# Side-chain requirements of a minibinder against ATP synthase subunit delta

The target is ATP synthase subunit delta from Bacteroidota, possibly a single domain of it, with the sequence: MLRETRVASRYAKSFIGLCIDQGKLEEAYNDMSLIVDTCAGSKELKLLLKSPIIKPEKKVKVFKEVFSKHIGTLSNTFISIITKHGRENYLAEIAIQFQQQYKEHKKIITAIVSSAAGLDENIRSAVLKTIEDSVKSEVELLEKKNEKLIGGLVIRIGDKQYDASIQRSINDLKKTFNQRHFTAN

The starting design is a 67-residue minibinder: QPEFFDQPENNPEAKLEIADFFASGYPSDEEIEEFFKELFKGVKDGEELAKEYAKVYIKLFRLLRDI

Co-folded model of the target and the binder:
């Protein structure tokens, strides 16, 4: 992976995460696709993005003329911030990486977790991490209550179902979760 | 799209003011909060909108700073 692709990938990861949390994923995907298409079709815009001489404020004014009417407020502000921070030269690659990460997100494995009383945040995080480690993929965790369960969890992934004791597994998950966060940076 | 994010999307001037604010400096959380408070002054449910937008854009700014 090229160094520029790695940097662009980190920006895309941060932005797509926020867009998902805010319910703006599809809008942002359309916005990033527009940026990719516009950059591919405009030599002048590519030159502007790479120019070290043009002041960031001027670049933002051009971005407003080109994109502002056609993209959402969150995407428009994202462009302004990265331009202020001197990262606008990665804009096209960030948009490409966003498109790739969008496609990966749409393939996220769904896990349904049933419990008698629901999951507190610590247990939820621990269960999520155990499932992700088992399937070697990112997992969307959907919680359901089933009052017929007594202290246990039922986890469904696709057509497979798992029944797990909660207390011992939770302690092991908490240790793994805390250790991973310290090392992941 | 969710209703509480529609007003700036239907107001090109507000969209541009938000972009300009973030392009012009390195605002603190408090400066971001005050900006949105002023932006939505006199708007229906403006205090609630200002809080929601400030929360989102503070998070956006922090995420991009940490890269």
């Amino acid at each position: 992976m090229l160094r520029e692709t790695r940097v662009a990938s980190r920006y895309a990861k941060s932005f797509i995460g926020l867009c998902i949390d805010q319910g703006k994923l599809e809008e942002a995907y359309n916005d990033m696709s527009l940026i990719v298409d516009t950059c591919a079709g405009s030599k002048e815009l590519k030159l502007l993005l790479k120019s070290p001489i043009i002041k960031p404020e001027k670049k933002v004014k051009v971005f407003k003329e080109v994109f502002s009417k056609h993209i959402g407020t969150l995407s428009n502000t994202f462009i302004s911030i990265i331009t202020k921070h001197g990262r606008e030269n990665y804009l096209a690659e960030i948009a490409i990486q966003f498109q790739q990460q969008y496609k990966e997100h749409k393939k996220i494995i769904t896990a349904i977790v049933s419990s008698a009383a629901g999951l507190d945040e610590n247990i939820r995080s621990a269960v999520l991490k155990t499932i992700e480690d088992s399937v070697k993929s990112e997992v969307e965790l959907l919680e359901k209550k089933n009052e017929k369960l007594i202290g246990g969890l039922v986890i469904r992934i696709g057509d497979k179902q798992y029944d797990a004791s909660i207390q011992r597994s939770i302690n092991d998950l908490k240790k793994t979760f805390n250790q991973r966060h310290f090392t992941a940076n | 799209q969710p209703e509480f994010f529609d007003q700036p999307e239907n107001n090109p001037e507000a969209k541009l003011e938000i972009a300009d604010f973030f392009a012009s400096g390195y605002p603190s959380d408090e400066e971001i909060e005050e900006f949105f408070k002023e932006l939505f002054k006199g708007v229906k449910d403006g205090e609630e909108l200002a809080k929601e937008y400030a929360k989102v854009y503070i998070k956006l700014f922090r995420l991009l700073r940490d890269i």

The site is largely helical. It combines hydrophobic target residues, including Phe15, Leu18, Leu74, Phe78 and Ile81, with polar ones such as Thr73, Thr77 and Ser80 and the basic Lys64, Lys69 and Lys84. The binder meets it mainly through its second and fourth helices, and every substitution below is made in the binder. All structures and effects on binding are computed, so they are plausible estimates rather than measurements.

## 1. Tyr26Lys

Were the binder to take on Tyr26Lys, the predicted result would be a loss of binding. Tyr26 lies in a loop and rests against the target's Lys84 and His85, whereas lysine finds no lasting contact. The substitution removes a broad aromatic surface and brings a positive charge near another, and either could account for the loss.

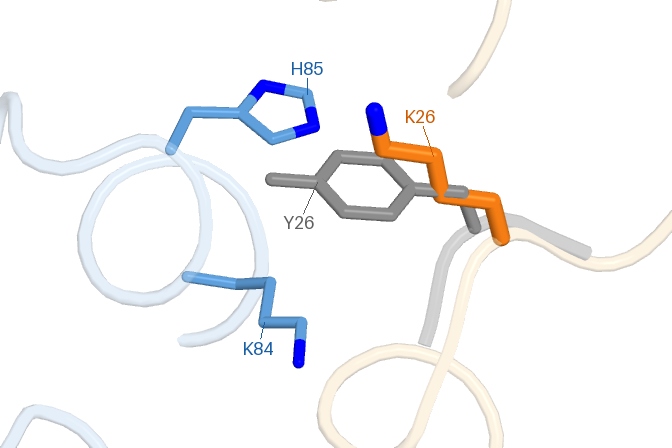
Tyr26Lys beside target Lys84 and His85, with the old side chain in gray, the new one in orange and target residues in blue. Throughout, dashed lines are the polar contacts of just the one model drawn; only those that persist from model to model count as bonds in the text.

## 2. Val43Gly + Tyr57Phe

Val43Gly + Tyr57Phe is a probable improvement in the model, and the pair is carried forward. Loop position 43 has no persistent target contact with either residue. In helix 4, Phe57 keeps the tyrosine's packing against the target's Thr73, Leu74 and Thr77 but gives up its hydrogen bond to the Leu74 backbone. That bond appears dispensable, although the gain cannot be assigned to either substitution alone.

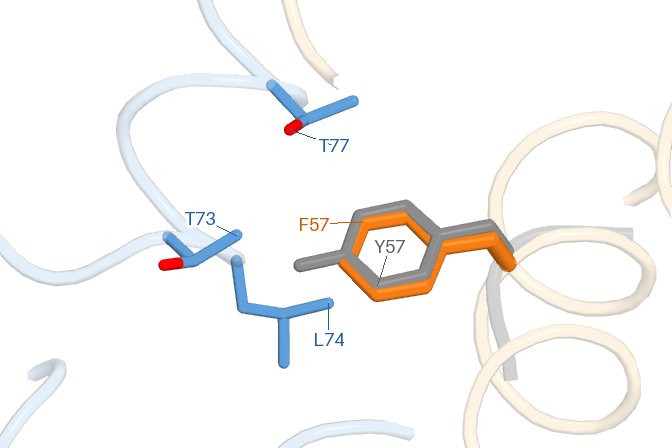
Tyr57Phe with target Thr73, Leu74 and Thr77.

## 3. Ile18Asn + Ile67Tyr

The predicted affinity with Ile18Asn + Ile67Tyr trails that of the running best by a wide margin, and no reliable bound arrangement emerges. Ile18, in helix 2, normally lies against the target's Thr73 and Thr77, while the terminal Ile67 meets target Arg10 and Tyr11. Asparagine may supply too little nonpolar surface, or tyrosine too much bulk.

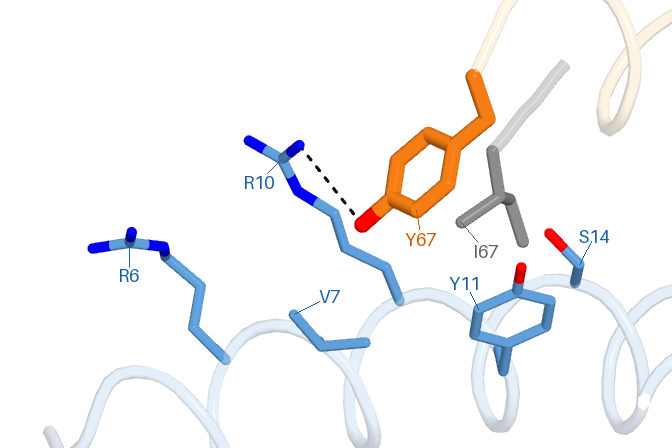
Ile67Tyr near target Arg6, Val7, Arg10, Tyr11 and Ser14.

## 4. Lys15Thr + Phe22Thr

With Lys15Thr + Phe22Thr, the binder is expected to grip the target far less well, and its placement becomes uncertain. Both positions are in helix 2. Lys15 hydrogen-bonds to the target backbone at Ser68 and Ile71 and lies along Thr73 and Asn76, while Phe22 covers target Thr77 and Ile81. Threonine probably offers neither the reach of the lysine nor the area of the ring.

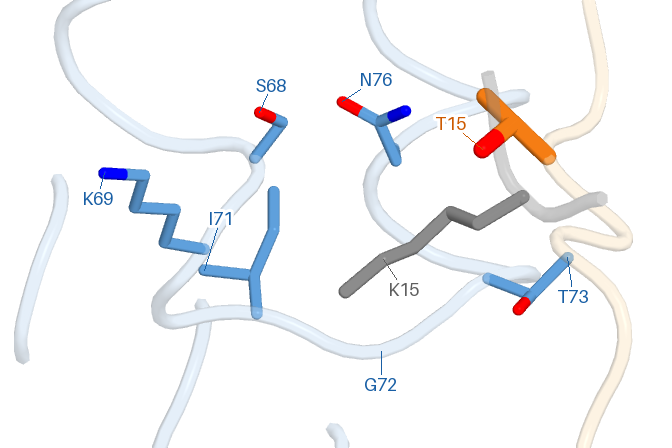
Lys15Thr, overlaid on the earlier design's pose, with target Ser68, Lys69, Ile71, Gly72, Thr73 and Asn76.

## 5. Phe61Glu

Modeling Phe61Glu suggests better binding, and this variant becomes the running best. The helix 4 phenylalanine touches the target's Ile81; glutamate instead forms a salt bridge with target Lys84. Hydrogen bonds also appear from the binder's backbone, linking Ala19 to target Ser80, and Phe22 and Gly25 to target Lys84. The acid plausibly holds this flexible lysine where the binder's backbone can engage it too, which would outweigh the lost hydrophobic contact.

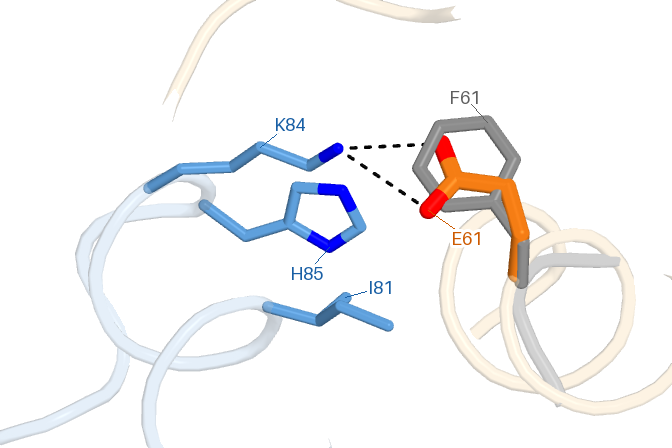
Phe61Glu with target Ile81, Lys84 and His85.

## 6. Ala19Ser

For Ala19Ser, the predicted outcome is a large loss of affinity, without a dependable model of the complex. Ala19 sits in helix 2, close enough to hydrogen-bond to the target's Ser80 through its backbone. Serine could make the same bond, so that contact does not explain the result. Its hydroxyl may be hard to accommodate at such close quarters, or its weaker helix preference may matter.

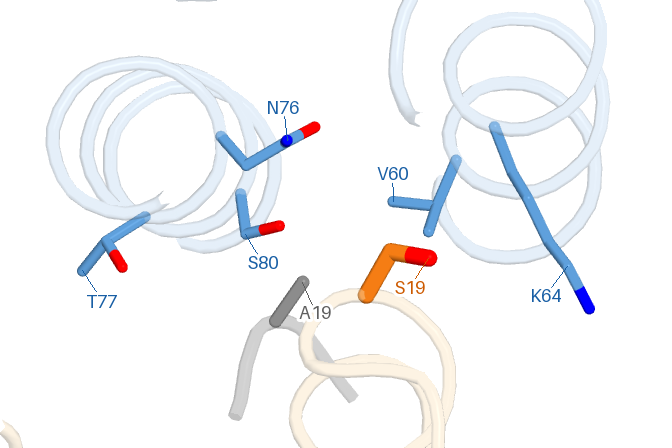
Ala19Ser among target Val60, Lys64, Asn76, Thr77 and Ser80.

## 7. Phe22Val + Phe57Asn

Introducing Phe22Val + Phe57Asn would, by prediction, weaken binding severely and leave the binder with no well-defined position. The original rings come from different helices and both meet the target's Thr77, with Phe22 extending to target Ile81 and Phe57 to target Thr73 and Leu74. Two smaller residues presumably leave this surface poorly covered, though their separate costs are unknown.

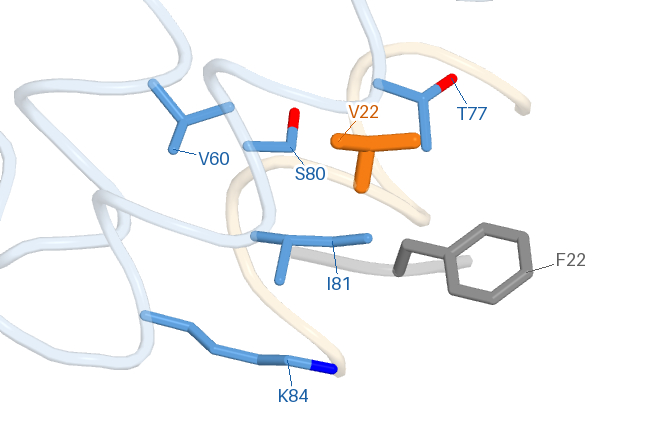
Phe22Val, superimposed on the earlier design's pose, with target Val60, Thr77, Ser80, Ile81 and Lys84.

## 8. Asp66Asn

Asp66Asn is computed to make little difference, and the running best stands. At the end of helix 4, Asp66 only grazes the target's Arg10, and asparagine has no regular partner. Elsewhere, the binder's Pro8 settles against target Thr73, while Lys15 loses target Asn76 and the Leu64 backbone loses its hydrogen bond to target His85. The charge at this peripheral position seems to contribute little.

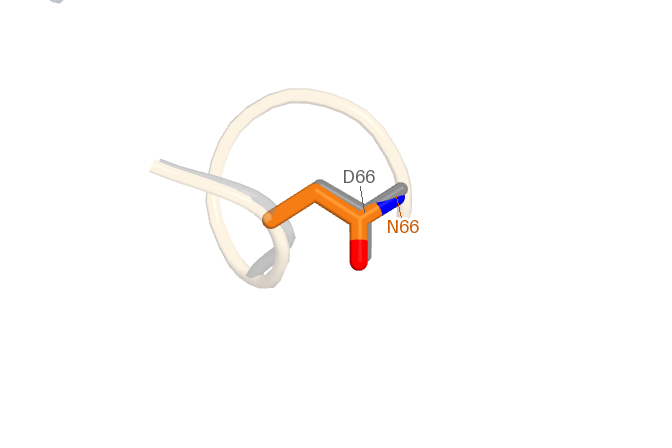
Asp66Asn, with no target residue near enough to be drawn.

## 9. Leu39Phe

The computed affinity conferred by Leu39Phe falls far below that of the running best. Neither residue at this helix 3 position keeps contact with the target, and the only interface change is that the binder's Lys15 leaves target Asn76. The contacts do not explain so large a drop; an effect on the binder's internal packing is possible.

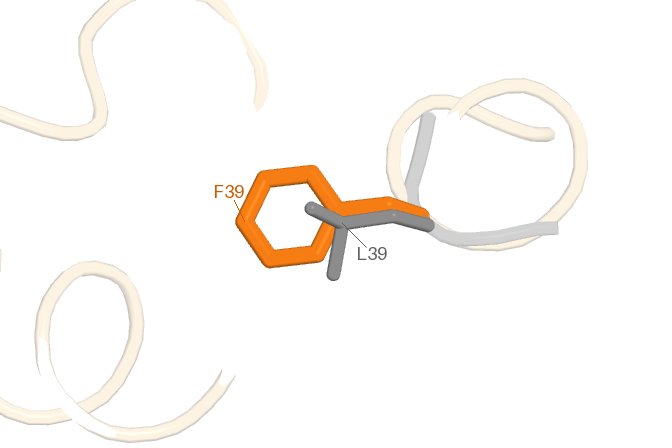
Leu39Phe, which has no target residue within drawing range.

## 10. Leu64Gln

With Leu64Gln, the predicted grip is much poorer, and the binder cannot be placed with confidence. Leu64 projects from helix 4 onto the target's Tyr11, Phe78 and Ile81, with its backbone hydrogen-bonded to target His85. Glutamine would put an amide into this hydrophobic patch, probably shedding water without finding compensating partners. Because the substitution is made alone, it gives direct support for a nonpolar residue here.

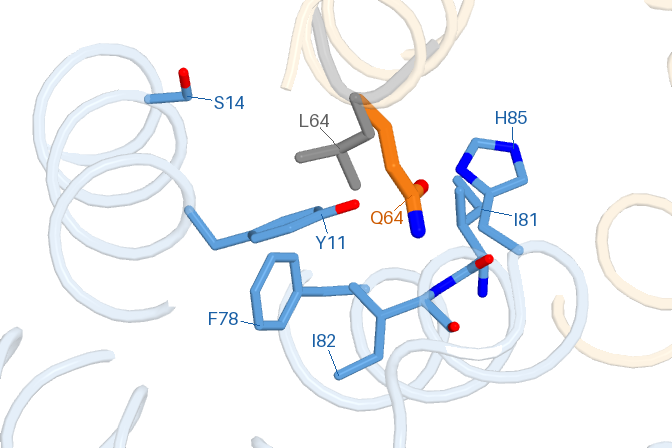
Leu64Gln, laid over the earlier design's pose, with target Tyr11, Ser14, Phe78, Ile81, Ile82 and His85.

## 11. Ile18Gly + Glu61Tyr + Leu64Thr

Calculations on Ile18Gly + Glu61Tyr + Leu64Thr point to far poorer binding and yield no trustworthy complex. Glycine removes the side chain that meets the target's Thr73, tyrosine cannot form the salt bridge to target Lys84, and threonine offers less nonpolar surface to target Tyr11, Phe78 and Ile81. Any of these could contribute, and the latter two agree with rounds 5 and 10.

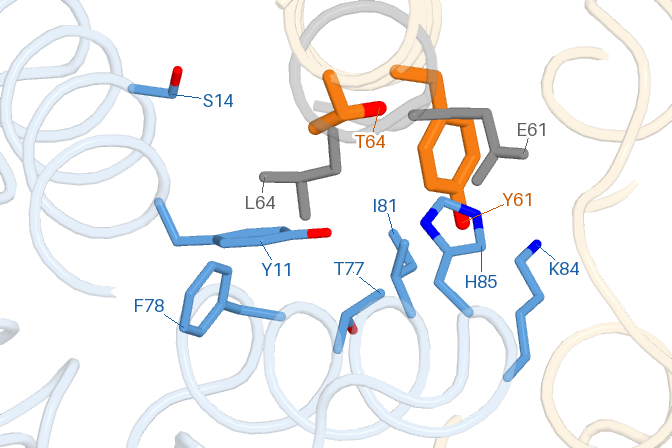
Leu64Thr and Glu61Tyr, overlaid on the earlier design's pose, with target Tyr11, Ser14, Thr77, Phe78, Ile81, Lys84 and His85.

## 12. Pro8Ala + Lys15Glu

Pro8Ala + Lys15Glu brings a large predicted loss of affinity. The loop residue Pro8 only brushes the target's Thr73, and alanine has no sustained contact. Glu15 touches and hydrogen-bonds to target Thr73 but loses the lysine's bonds to the target backbone at Ser68 and Ile71, along with the Asn76 contact. New packing of the binder's Phe5 against target Lys24 and Leu74 does not compensate. Lysine can donate hydrogen bonds to backbone carbonyls and glutamate cannot, which is a likely explanation, although the proline's removal may also count.

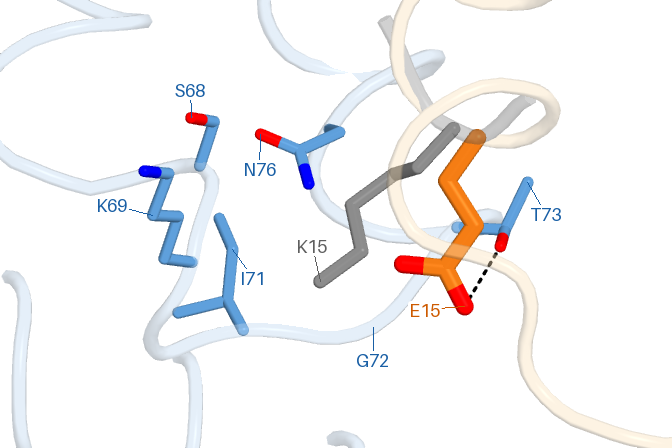
Lys15Glu with target Ser68, Lys69, Ile71, Gly72, Thr73 and Asn76.

## 13. Lys15Asn + Phe22Gln

Were the binder to carry Lys15Asn + Phe22Gln, the expected result would be a steep decline in binding, with its orientation unresolved. Asparagine can donate hydrogen bonds but is probably too short to reach the target backbone as Lys15 does. Glutamine is a polar substitute for the ring over target Thr77 and Ile81. As in round 4, the two effects cannot be separated.

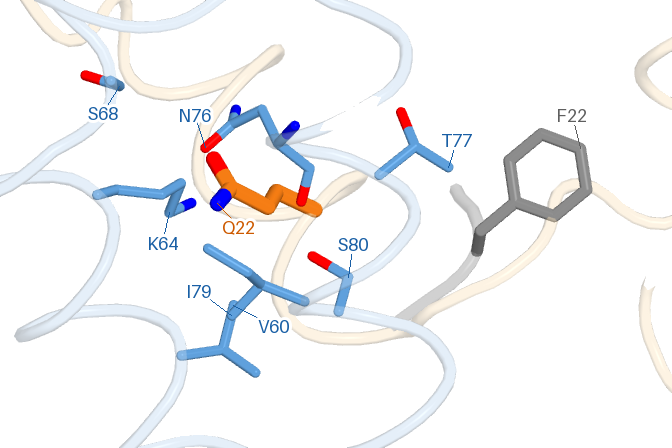
Phe22Gln, set on the earlier design's pose, with target Val60, Lys64, Ser68, Asn76, Thr77, Ile79 and Ser80.

## 14. Phe57Pro + Arg65Gln

Phe57Pro + Arg65Gln is predicted to be a major impairment, and no convincing bound structure is found. Arg65, in helix 4, has only glancing contact with the target's His85, so suspicion falls mainly on position 57. Proline removes the ring lying against target Thr73, Leu74 and Thr77 and, lacking a backbone amide hydrogen, may also distort that helix.

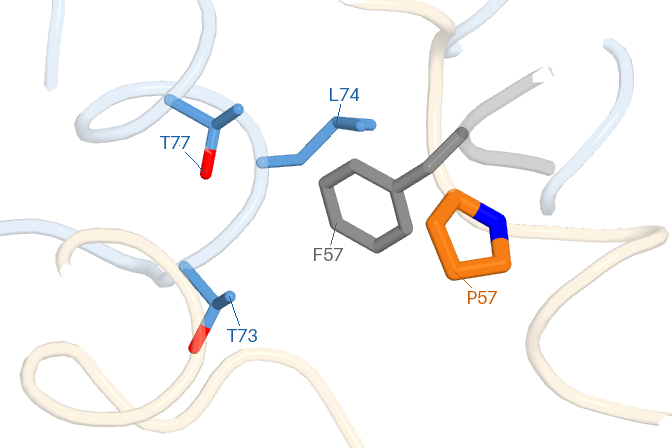
Phe57Pro, superimposed on the earlier design's pose, with target Thr73, Leu74 and Thr77.

## 15. Leu16Ile + Glu17Arg + Leu39Phe

The predicted affinity conferred by Leu16Ile + Glu17Arg + Leu39Phe exceeds that of the running best, and all three are carried forward. In helix 2, Ile16 retains the leucine's contact with the target's Lys64 and adds target Ser68. Positions 17 and 39 stay clear of the target before and after. Nearby, the binder's Pro12 now meets target Lys69, while Lys15 gains a hydrogen bond to the Lys69 backbone and a contact with Gly72, giving up Asn76.

A closer fit at this end of helix 2 may underlie the gain, but no substitution can take sole credit. Leu39Phe alone is strongly unfavorable in round 9, so either its effect depends on context or its companions outweigh it.

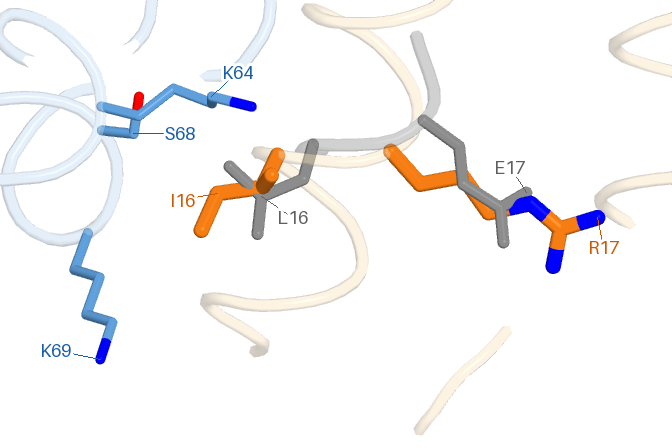
Leu16Ile and Glu17Arg near target Lys64, Ser68 and Lys69.

## 16. Asp20Glu + Ala23Lys + Leu64Ile

With Asp20Glu + Ala23Lys + Leu64Ile, the binder is expected to hold the target less tightly. In helix 2, Glu20 preserves the salt bridge to the target's Lys64 but not the aspartate's packing against it. Ala23 rests on target Val60, whereas Lys23 only skims Val60, Ser80 and Lys84, bringing like charges together. Ile64 keeps the leucine's hydrophobic partners and adds target Ile82. The looser helix 2 contacts are the more obvious cause, although the isoleucine is not tested separately.

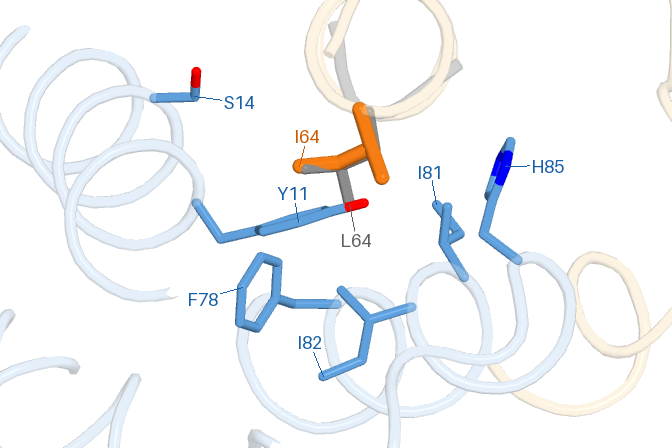
Leu64Ile with target Tyr11, Ser14, Phe78, Ile81, Ile82 and His85.

## 17. Pro12Tyr + Ile16Ser

Modeling Pro12Tyr + Ile16Ser suggests essentially unchanged binding, so the running best is retained. Tyr12, in helix 2, extends the proline's contact with the target's Lys69 to Ser68. Ser16 exchanges packing against target Lys64 and Ser68 for a hydrogen bond to Lys64. Meanwhile, the binder's Lys15 loses its Lys69 backbone bond and Gly72 contact, and Ala19 no longer touches target Asn76. Gains and losses may roughly cancel along this polar edge.

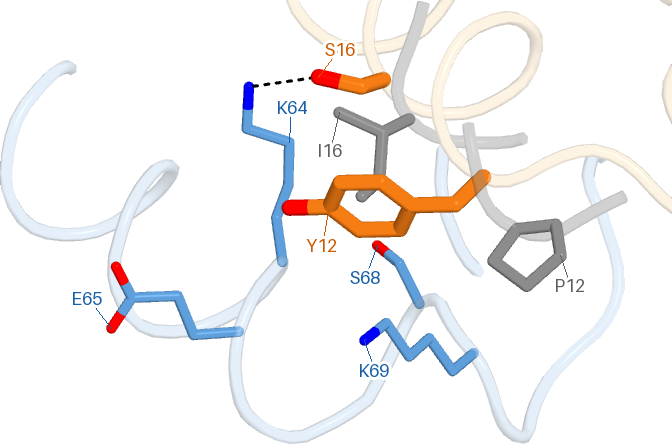
Pro12Tyr and Ile16Ser with target Lys64, Glu65, Ser68 and Lys69.

## The final design and what the target favors

The best design overall is that of round 15, with the sequence: QPEFFDQPENNPEAKIRIADFFASGYPSDEEIEEFFKEFFKGGKDGEELAKEYAKVFIKLERLLRDI

It carries Leu16Ile + Glu17Arg + Leu39Phe + Val43Gly + Tyr57Phe + Phe61Glu. Its predicted binding is far better than that of the starting design, and its interface is modeled with confidence.

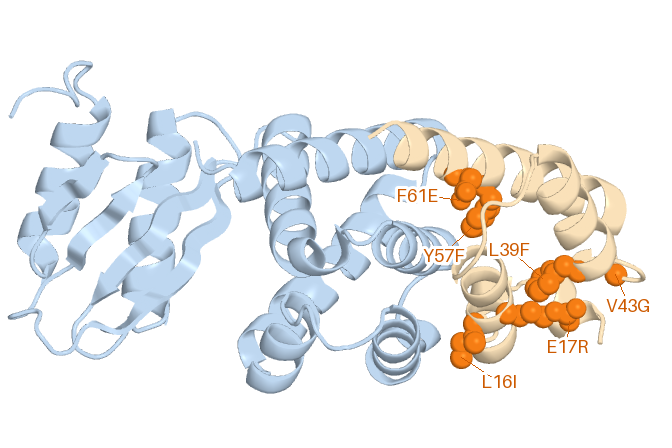
The final complex, with the target in pale blue, the binder in pale orange and side chains that differ from the start as orange spheres.

The predictions favor a hydrophobic center formed by the binder's Ile18, Phe22, Phe57, Leu60 and Leu64, covering the target's Thr73, Leu74, Thr77, Phe78 and Ile81. The case for a nonpolar side chain is most direct at position 64. The preferences for isoleucine at 18 and rings at 22 and 57 rest on combined substitutions, and Leu60, which also reaches target Phe15 and Leu18, is never varied.

Around this center, the predictions favor an acid at binder position 61 for target Lys84, with an aromatic residue at 26 alongside. They also support Asp20 opposite target Lys64 and a long hydrogen-bond donor, Lys15, reaching the target backbone near Ile71. Alanine suits the close approach at 19 and probably at 23, while positions 12, 16 and 66 appear more tolerant.

The changes to avoid, on these predictions, are smaller or polar residues in the hydrophobic center, serine at 19, a shorter or acidic residue at 15, proline within helix 4, and added positive charge facing the target's Lys84.